Designing a nanobody against ferrous iron transport protein A

The target is ferrous iron transport protein A from Micrococcales, or possibly one domain of it.

Target sequence: MHHTIESPTTIAVLEVERVLDDVHRVRAGKHVLGYILETGSVYVTLRGDIFNTSVEVGQSHDLDAAIRILAGD

Starting nanobody (VHH): EVQLVESGGGLVKPGGSLRLSCAASGFSLSNEIMAWFRQAPGKEREFVSKIMLRGIKSYADSVKGRFTISRDNAKNSLYLQMNSLRAEDTAVYYCARIDIDPIDVYYIWGQGTLVTVSS

In silico complex, binder last:
């Protein structure tokens, strides 16, 4: 038996900072959600607070799509 | 102690080749962002190339097609193969580890190795 309870929607403001020419850090408040790597025409999305231990969770064709991958969790 | 030690610099004629090495100690370089920077006299240190986890490589426009970054995890070493060298490639070349965490971006630098490209 599963019972789904919907909480009030929380609007999270995501901050995206370019930390290297080809690397963005994405945070919600003080929490780092992950990183986005520019690899030419593809954006690689990584989840984790520390870059070199983060895990790839998706690829996309633009930055906005990459941000939505992190936000969708 | 974390250390990076560059070697392989020297004097070479235009059009020639050199291979730089960077031996890492005190950490494993296999999952780190490792990079080469260079600094010509009177100029700011500038990015040359980096290699990230999963083998993702990037290059400054001025060196694309001529320089190749690589690493050998078994030897814990980073390399820069420099081909078709030009006078403007003359600089001290630095190996670096780039750390990105929730707060900031940090650099650990080697001592540098001098590359001189001259007739």
């Amino acid at each position: 038996m599963h019972h789904t309870i919907e909480s009030p929607t929380t609007i999270a403001v995501l901050e995206v900072e370019r930390v290297l020419d080809d690397v963005h850090r994405v945070r919600a408040g003080k929490h780092v959600l992950g990183y986005i790597l520019e690899t030419g025409s593809v954006y690689v999305t990584l989840r984790g607070d520390i870059f070199n231990t983060s895990v790839e969770v998706g690829q996309s064709h633009d930055l906005d799509a990459a941000i939505r991958i992190l936000a969708g969790d | 102690e974390v250390q990076l030690v560059e070697s392989g610099g020297g004097l070479v004629k235009p059009g020639g080749s050199l291979r730089l090495s960077c031996a890492a100690s005190g950490f494993s370089l296999s999952n780190e962002i490792m990079a080469w920077f260079r600094q010509a006299p009177g100029k700011e240190r500038e990015f040359v190339s980096k290699i990230m986890l999963r083998g993702i490589k990037s290059y400054a426009d001025s060196v694309k097609g001529r320089f190749t970054i690589s690493r050998d995890n078994a030897k814990n070493s980073l390399y820069l193969q420099m081909n078709s060298l030009r006078a403007e490639d003359t600089a001290v070349y630095y190996c670096a580890r780039i750390d990105i965490d929730p707060i900031d971006v940090y650099y650990i630098w080697g001592q540098g190795t001098l590359v001189t490209v001259s007739s």

The site spans strands and loops. The target's strands supply hydrophobic V19, L20, V23, V32, Y35 and L37, along with charged R25, R27 and E56. Its loops supply D22, T39 and the stretch D49, I50, F51 and N52.

At the start, the nanobody's CDR1 meets target F51 and N52, and CDR2 forms salt bridges with target D22 and E56. CDR3 combines nonpolar packing with backbone hydrogen bonds. All complexes here are modelled, and the binding outcomes are predictions drawn from them, not measurements.

Numbering is sequential along each chain and follows no antibody scheme. Target residues are always identified as such, and all others belong to the binder. Each step mutates the current lead, the best design so far, and is compared with it.

1. R54N/V105I/Y107V changes CDR2 and CDR3, and predicted binding is far weaker. In the current lead, R54 forms a salt bridge with target E56, V105 rests against target V19, and Y107 grazes target L20. Asparagine lacks the charge for that bridge, but the mutant cannot be placed reliably on the target, so the harm cannot be traced to one mutation.

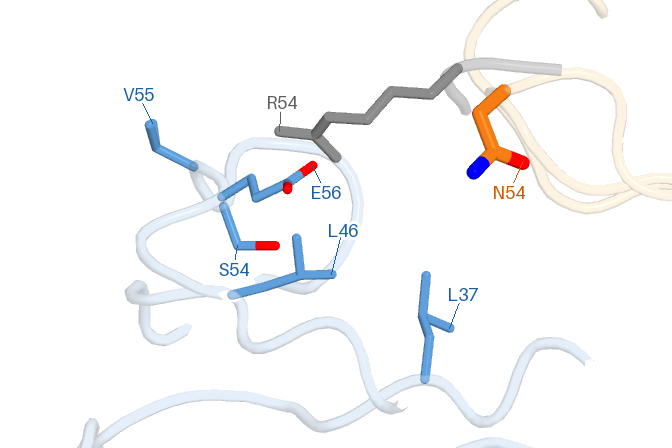
R54N near target L37, L46 and E56, with the old side chain gray, the new one orange and target residues blue. The close-ups each come from a single predicted structure, whose polar contacts are dashed; the text goes by what most predictions agree on, which may be fewer bonds.

2. With I33L/I100V/D101Y, in CDR1 and CDR3, the modelled interface deteriorates. L33 still meets target F51, and Y101 keeps the backbone hydrogen bond to target R25 while reaching target I50. V100 retains target Y35 and F51 but loses target V19 and L20. Valine is one carbon smaller than isoleucine, so incomplete filling of this hydrophobic patch is a plausible cause.

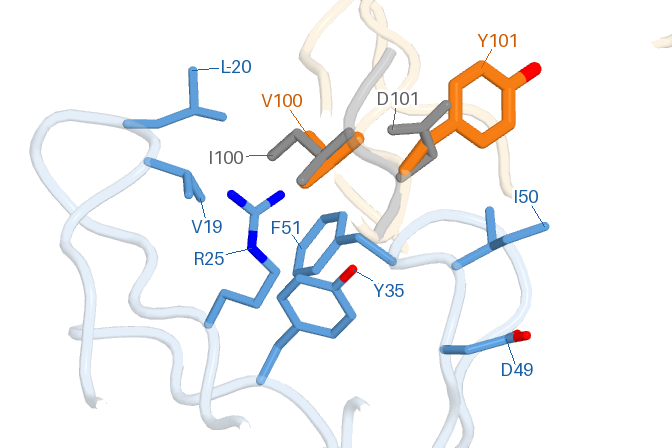
I100V and D101Y among target V19, L20, R25, Y35, I50 and F51.

3. E32R/I33D/I100L, in the same loops, is predicted to be damaging. R32 gives up the hydrogen bond to target N52. D33 makes one instead, but no longer packs against target F51. L100 loses both its contact with target L20 and its backbone pairing with target F51, suggesting that shape matters here as well as hydrophobicity, although the three effects cannot be separated.

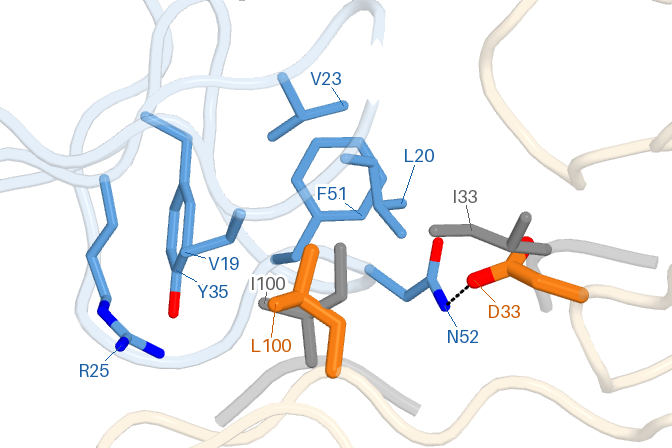
I100L and I33D with target V19, L20, Y35, F51 and N52.

4. N31Q/M52N/R54L, in CDR1 and CDR2, leaves predicted binding about the same and is not carried forward. Position 31 has little contact either way. Binder N52 loses methionine's packing against target V23 and L37, while L54 trades the salt bridge to target E56 for contact with target L37. New interactions, including a salt bridge from K50 to target D21, may compensate.

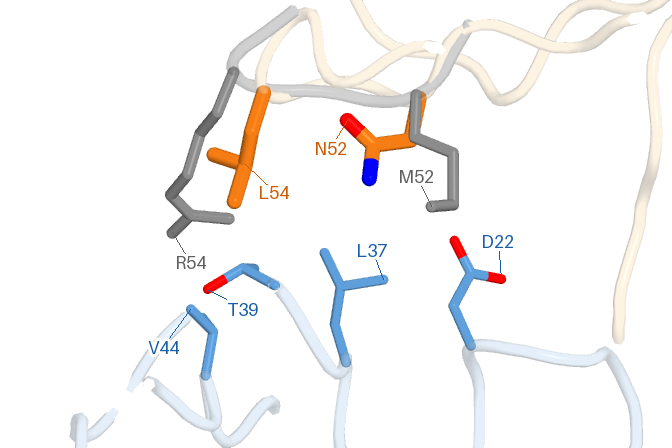
R54L and M52N near target D22, L37, T39 and V44, with the old binder laid onto the new pose.

5. Y107D, alone in CDR3, weakens predicted binding. Tyrosine only brushes target L20, and aspartate finds no lasting partner. Elsewhere, packing is lost between M52 and target L37 and between R54 and target E56. The light direct contact hardly explains the result, so the ring may help support the binding loops.

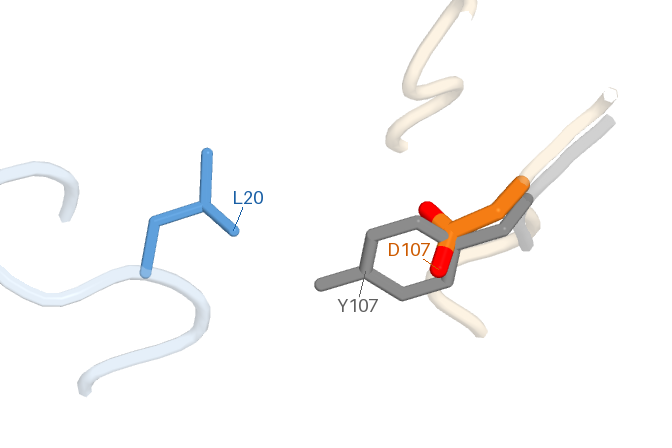
Y107D beside target L20.

6. After I100T in CDR3, the modelled interface deteriorates sharply. Isoleucine lies against target V19, L20, Y35 and F51, whereas the threonine variant has no dependable binding pose. Threonine is also branched near the backbone, but it is smaller and carries a hydroxyl. This isolated mutation suggests that the patch needs nonpolar bulk.

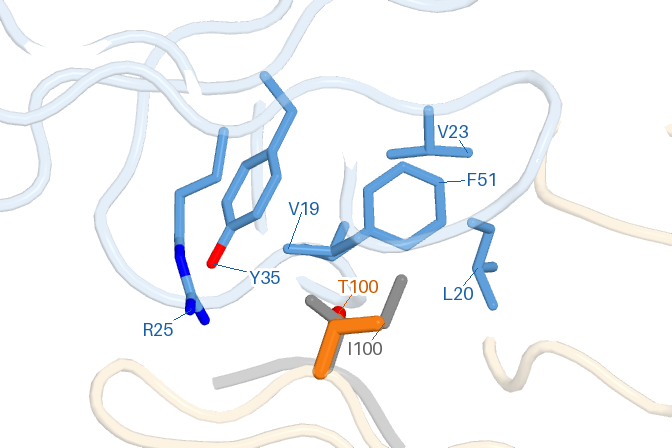
I100T among target V19, L20, Y35 and F51.

7. E32I/M52L/L53P alters CDR1 and CDR2, and predicted binding is far stronger. I32 packs against target N52 where glutamate made a hydrogen bond. L52 meets target D22 in place of target V23 and L37, P53 keeps the contact with target F51, and I56 gains target L37. Proline may stiffen CDR2, and removing glutamate may lower the cost of shedding water, but no single mutation can be credited. All three enter the current lead.

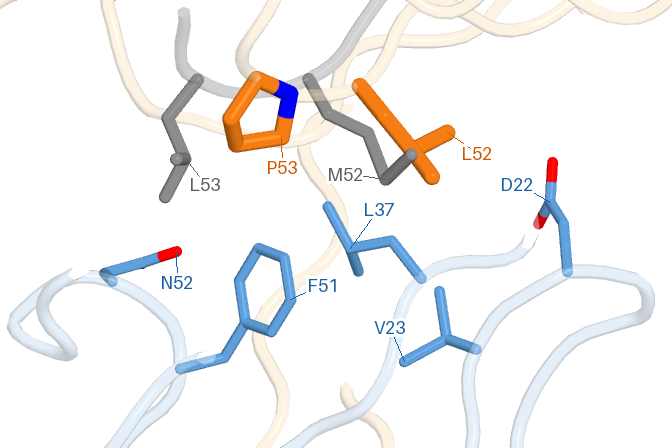
M52L and L53P with target D22, V23, L37 and F51.

8. N31Y/I33Y/R97H, in CDR1 and CDR3, gives weaker predicted binding. Positions 31 and 97 skim target N52 before and after. Y33 keeps isoleucine's contacts with target L20 and F51 and adds hydrogen bonds to target D22 and N52, while I56 loses target L37. These contacts do not readily explain the decline, a reminder that extra hydrogen bonds need not help.

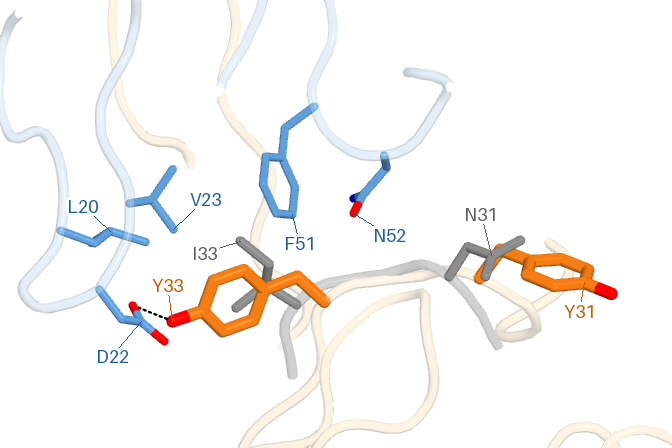
I33Y and N31Y near target L20, D22, F51 and N52.

9. The CDR1 and CDR3 combination I33M/I98N/I100M is predicted to be severely damaging. All three isoleucines lie at or near target L20, and I33 and I100 also engage target F51. No trustworthy arrangement emerges for the mutant. Flexible methionines and a polar asparagine may fit this nonpolar cluster poorly.

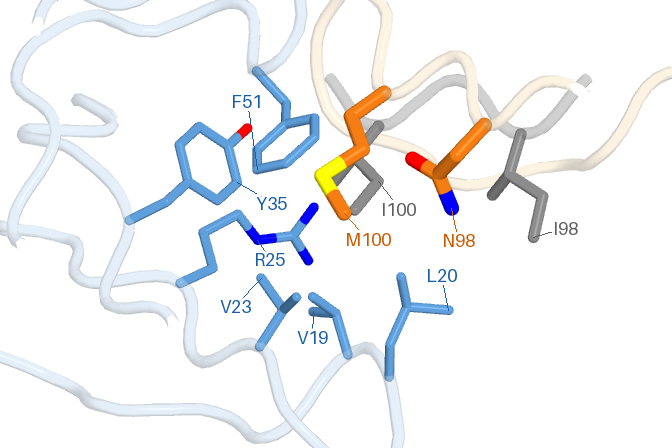
I100M and I98N with target V19, L20, Y35 and F51.

10. For D101N/P102E/Y107L, all in CDR3, predicted binding is much weaker. The backbone hydrogen bonds from positions 101 and 102 to target R25 and R27 disappear, as does proline's packing against target V32 and D49. N101 and E102 make only glancing contacts, and L107 makes no steady one. Losing proline may loosen the loop, though position 107 is already known to be sensitive.

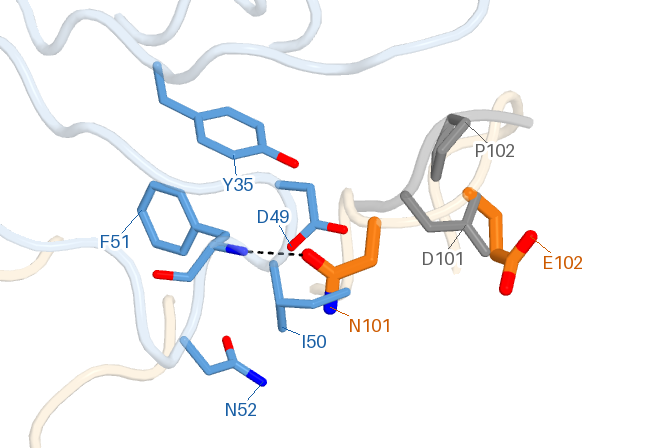
P102E and D101N near target Y35, D49 and I50, with the old binder superimposed on the new pose.

11. With I33A in CDR1, the modelled interface improves. Alanine gives up target L20, stays against target F51 and gains a backbone hydrogen bond to target N52. Meanwhile I98 takes up packing against target L20. The smaller side chain probably lets the backbone settle closer to the target loop. A33 joins the current lead.

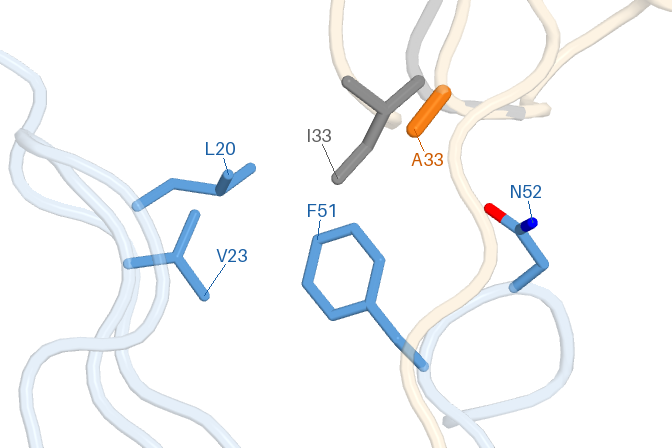
I33A with target L20, V23, F51 and N52.

12. D104Q in CDR3 is predicted to be tolerated, with no clear gain or loss. Both aspartate and glutamine make only marginal contact with target R25, so the negative charge seems to contribute little. The current lead keeps D104.

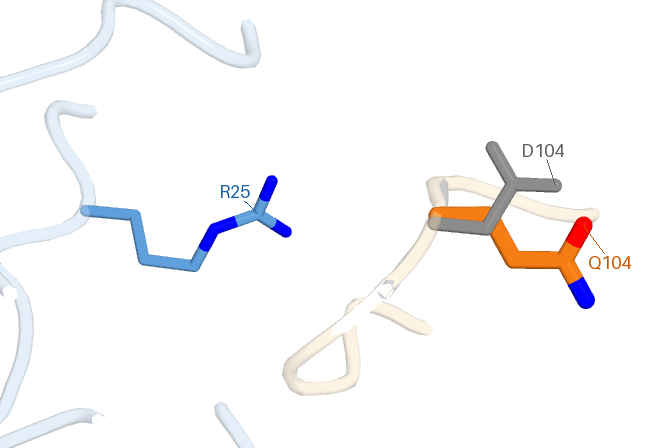
D104Q beside target R25.

13. I100N/D101T/P102F replaces consecutive CDR3 residues, and the modelled interface deteriorates greatly. The original segment covers the hydrophobic patch and makes backbone hydrogen bonds to target F51, R25 and R27. The mutant's placement is too uncertain to read. Polar asparagine at position 100 is a likely contributor, given step 6, and losing proline's rigidity may add to the harm.

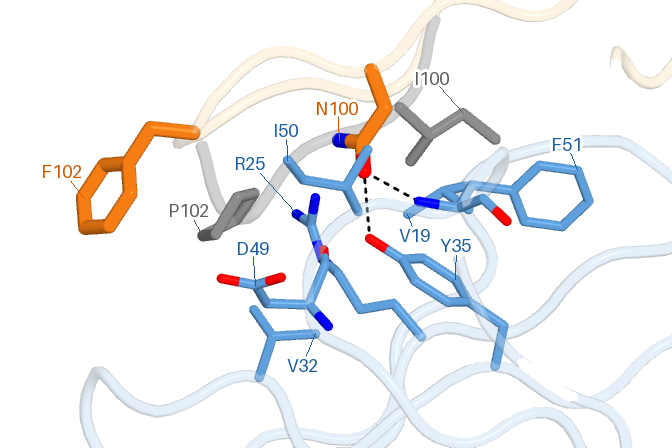
I100N and P102F with target V19, V32, Y35, D49 and F51.

14. A33T/K50M/I100D touches all three CDRs and makes predicted binding far weaker. No convincing complex remains to inspect. Threonine enlarges the side chain beside target F51, methionine cannot reproduce the salt bridge from K50 to target D22, and aspartate would bring charge into the hydrophobic patch. Each could be costly.

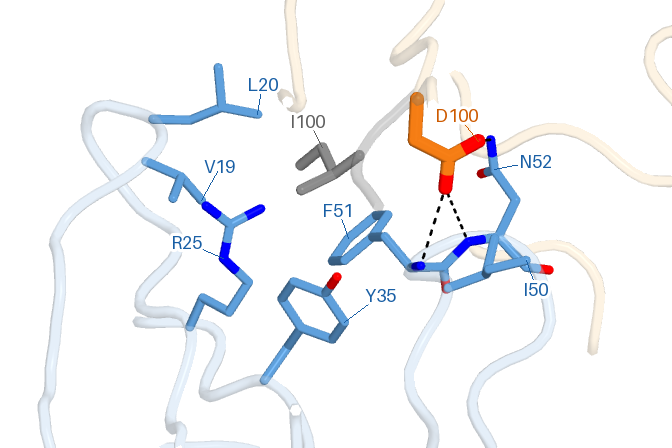
I100D among target V19, L20, Y35 and F51.

15. L52I/D101T/V105A, in CDR2 and CDR3, is predicted to be damaging. L52 sits only loosely against the target in the current lead, whereas I52 engages target L37 and F51. T101 keeps the backbone bond to target R25 and adds target I50. A105 no longer reaches target V19, which is the visible loss, although the altered branching at position 52 could also matter.

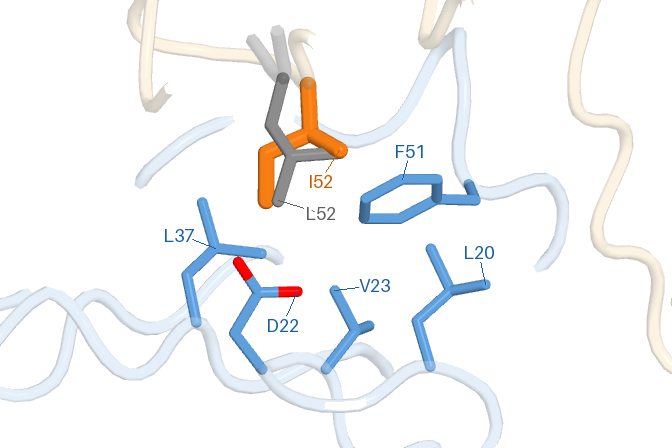
L52I near target L20, D22, V23, L37 and F51.

16. I98Y in CDR3 leads to weaker predicted binding. Tyrosine preserves the contact with target L20 and the backbone bond to target N52, and it also reaches target F51. Although L52 and D99 gain contacts, K50 loses target L20, P53 loses target F51 and I56 loses target L37. The large ring may win its place by displacing CDR2.

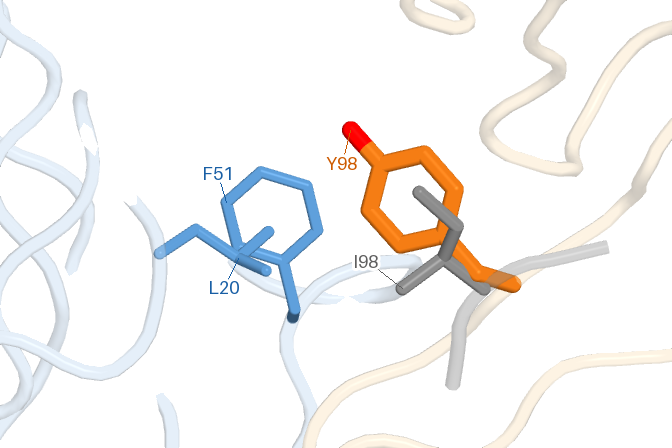
I98Y with target L20 and F51.

17. On introducing D99Y in CDR3, the modelled interface deteriorates severely. Aspartate forms a hydrogen bond with target N52, while tyrosine holds no stable target contact. A short carboxylate is a good partner for an asparagine amide, and a bulky ring probably cannot match that geometry.

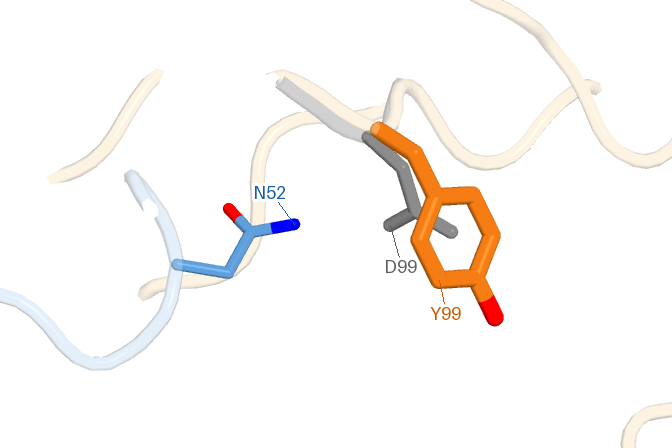
D99Y beside target N52.

18. D101T on its own leaves predicted binding essentially unchanged. This CDR3 residue keeps its backbone hydrogen bond to target R25 and gains contact with target I50, without evident benefit. The decline in step 15 therefore probably involves L52I, V105A or their combination with T101. The current lead retains D101.

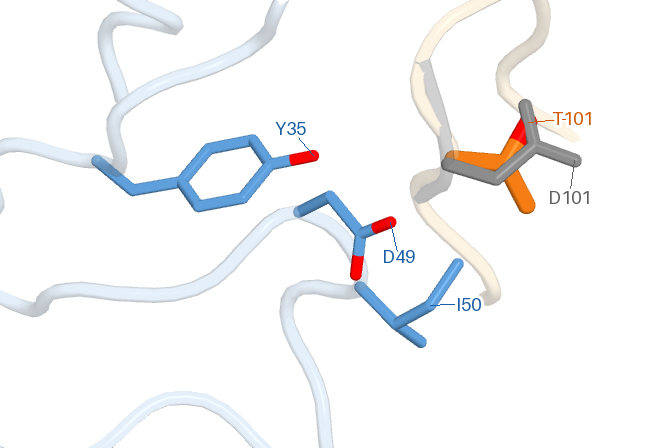
D101T near target Y35, D49 and I50.

The best design is the one from step 11, carrying E32I/I33A/M52L/L53P. Its predicted binding is far stronger than that of the starting nanobody, and its interface is modelled with confidence.

Final sequence: EVQLVESGGGLVKPGGSLRLSCAASGFSLSNIAMAWFRQAPGKEREFVSKILPRGIKSYADSVKGRFTISRDNAKNSLYLQMNSLRAEDTAVYYCARIDIDPIDVYYIWGQGTLVTVSS

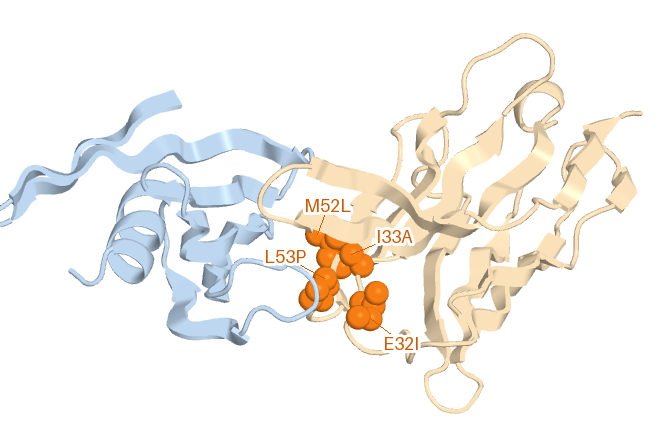
The whole final complex, with the target pale blue, the binder pale orange and the side chains that differ from the start as orange spheres.

The predictions favor a binder anchored by CDR3. I100 fits the hydrophobic patch of target V19, L20, Y35 and F51 and pairs with the target's backbone. Around it, the models favor aliphatic I98 against target L20 and short, polar D99 at target N52. P102 against target V32 and D49, and V105 against target V19, also appear worth keeping, though neither is tested alone. Positions 101 and 104 can give up their charge, accepting threonine and glutamine respectively.

In CDR1 and CDR2, the predictions favor a small alanine at position 33, beside target F51 and N52, and the combination of I32, L52 and P53. I56 covers target L37 and T39. Positive K50 and R54 pair with target D22 and E56, although the latter bridge is dispensable in one combination.

The models argue against replacing I100, especially with a polar or charged residue, against tyrosine at 98 or 99, and against exchanging Y107 for aspartate. On this surface, predicted binding seems to depend more on close fit than on added bulk or extra contacts.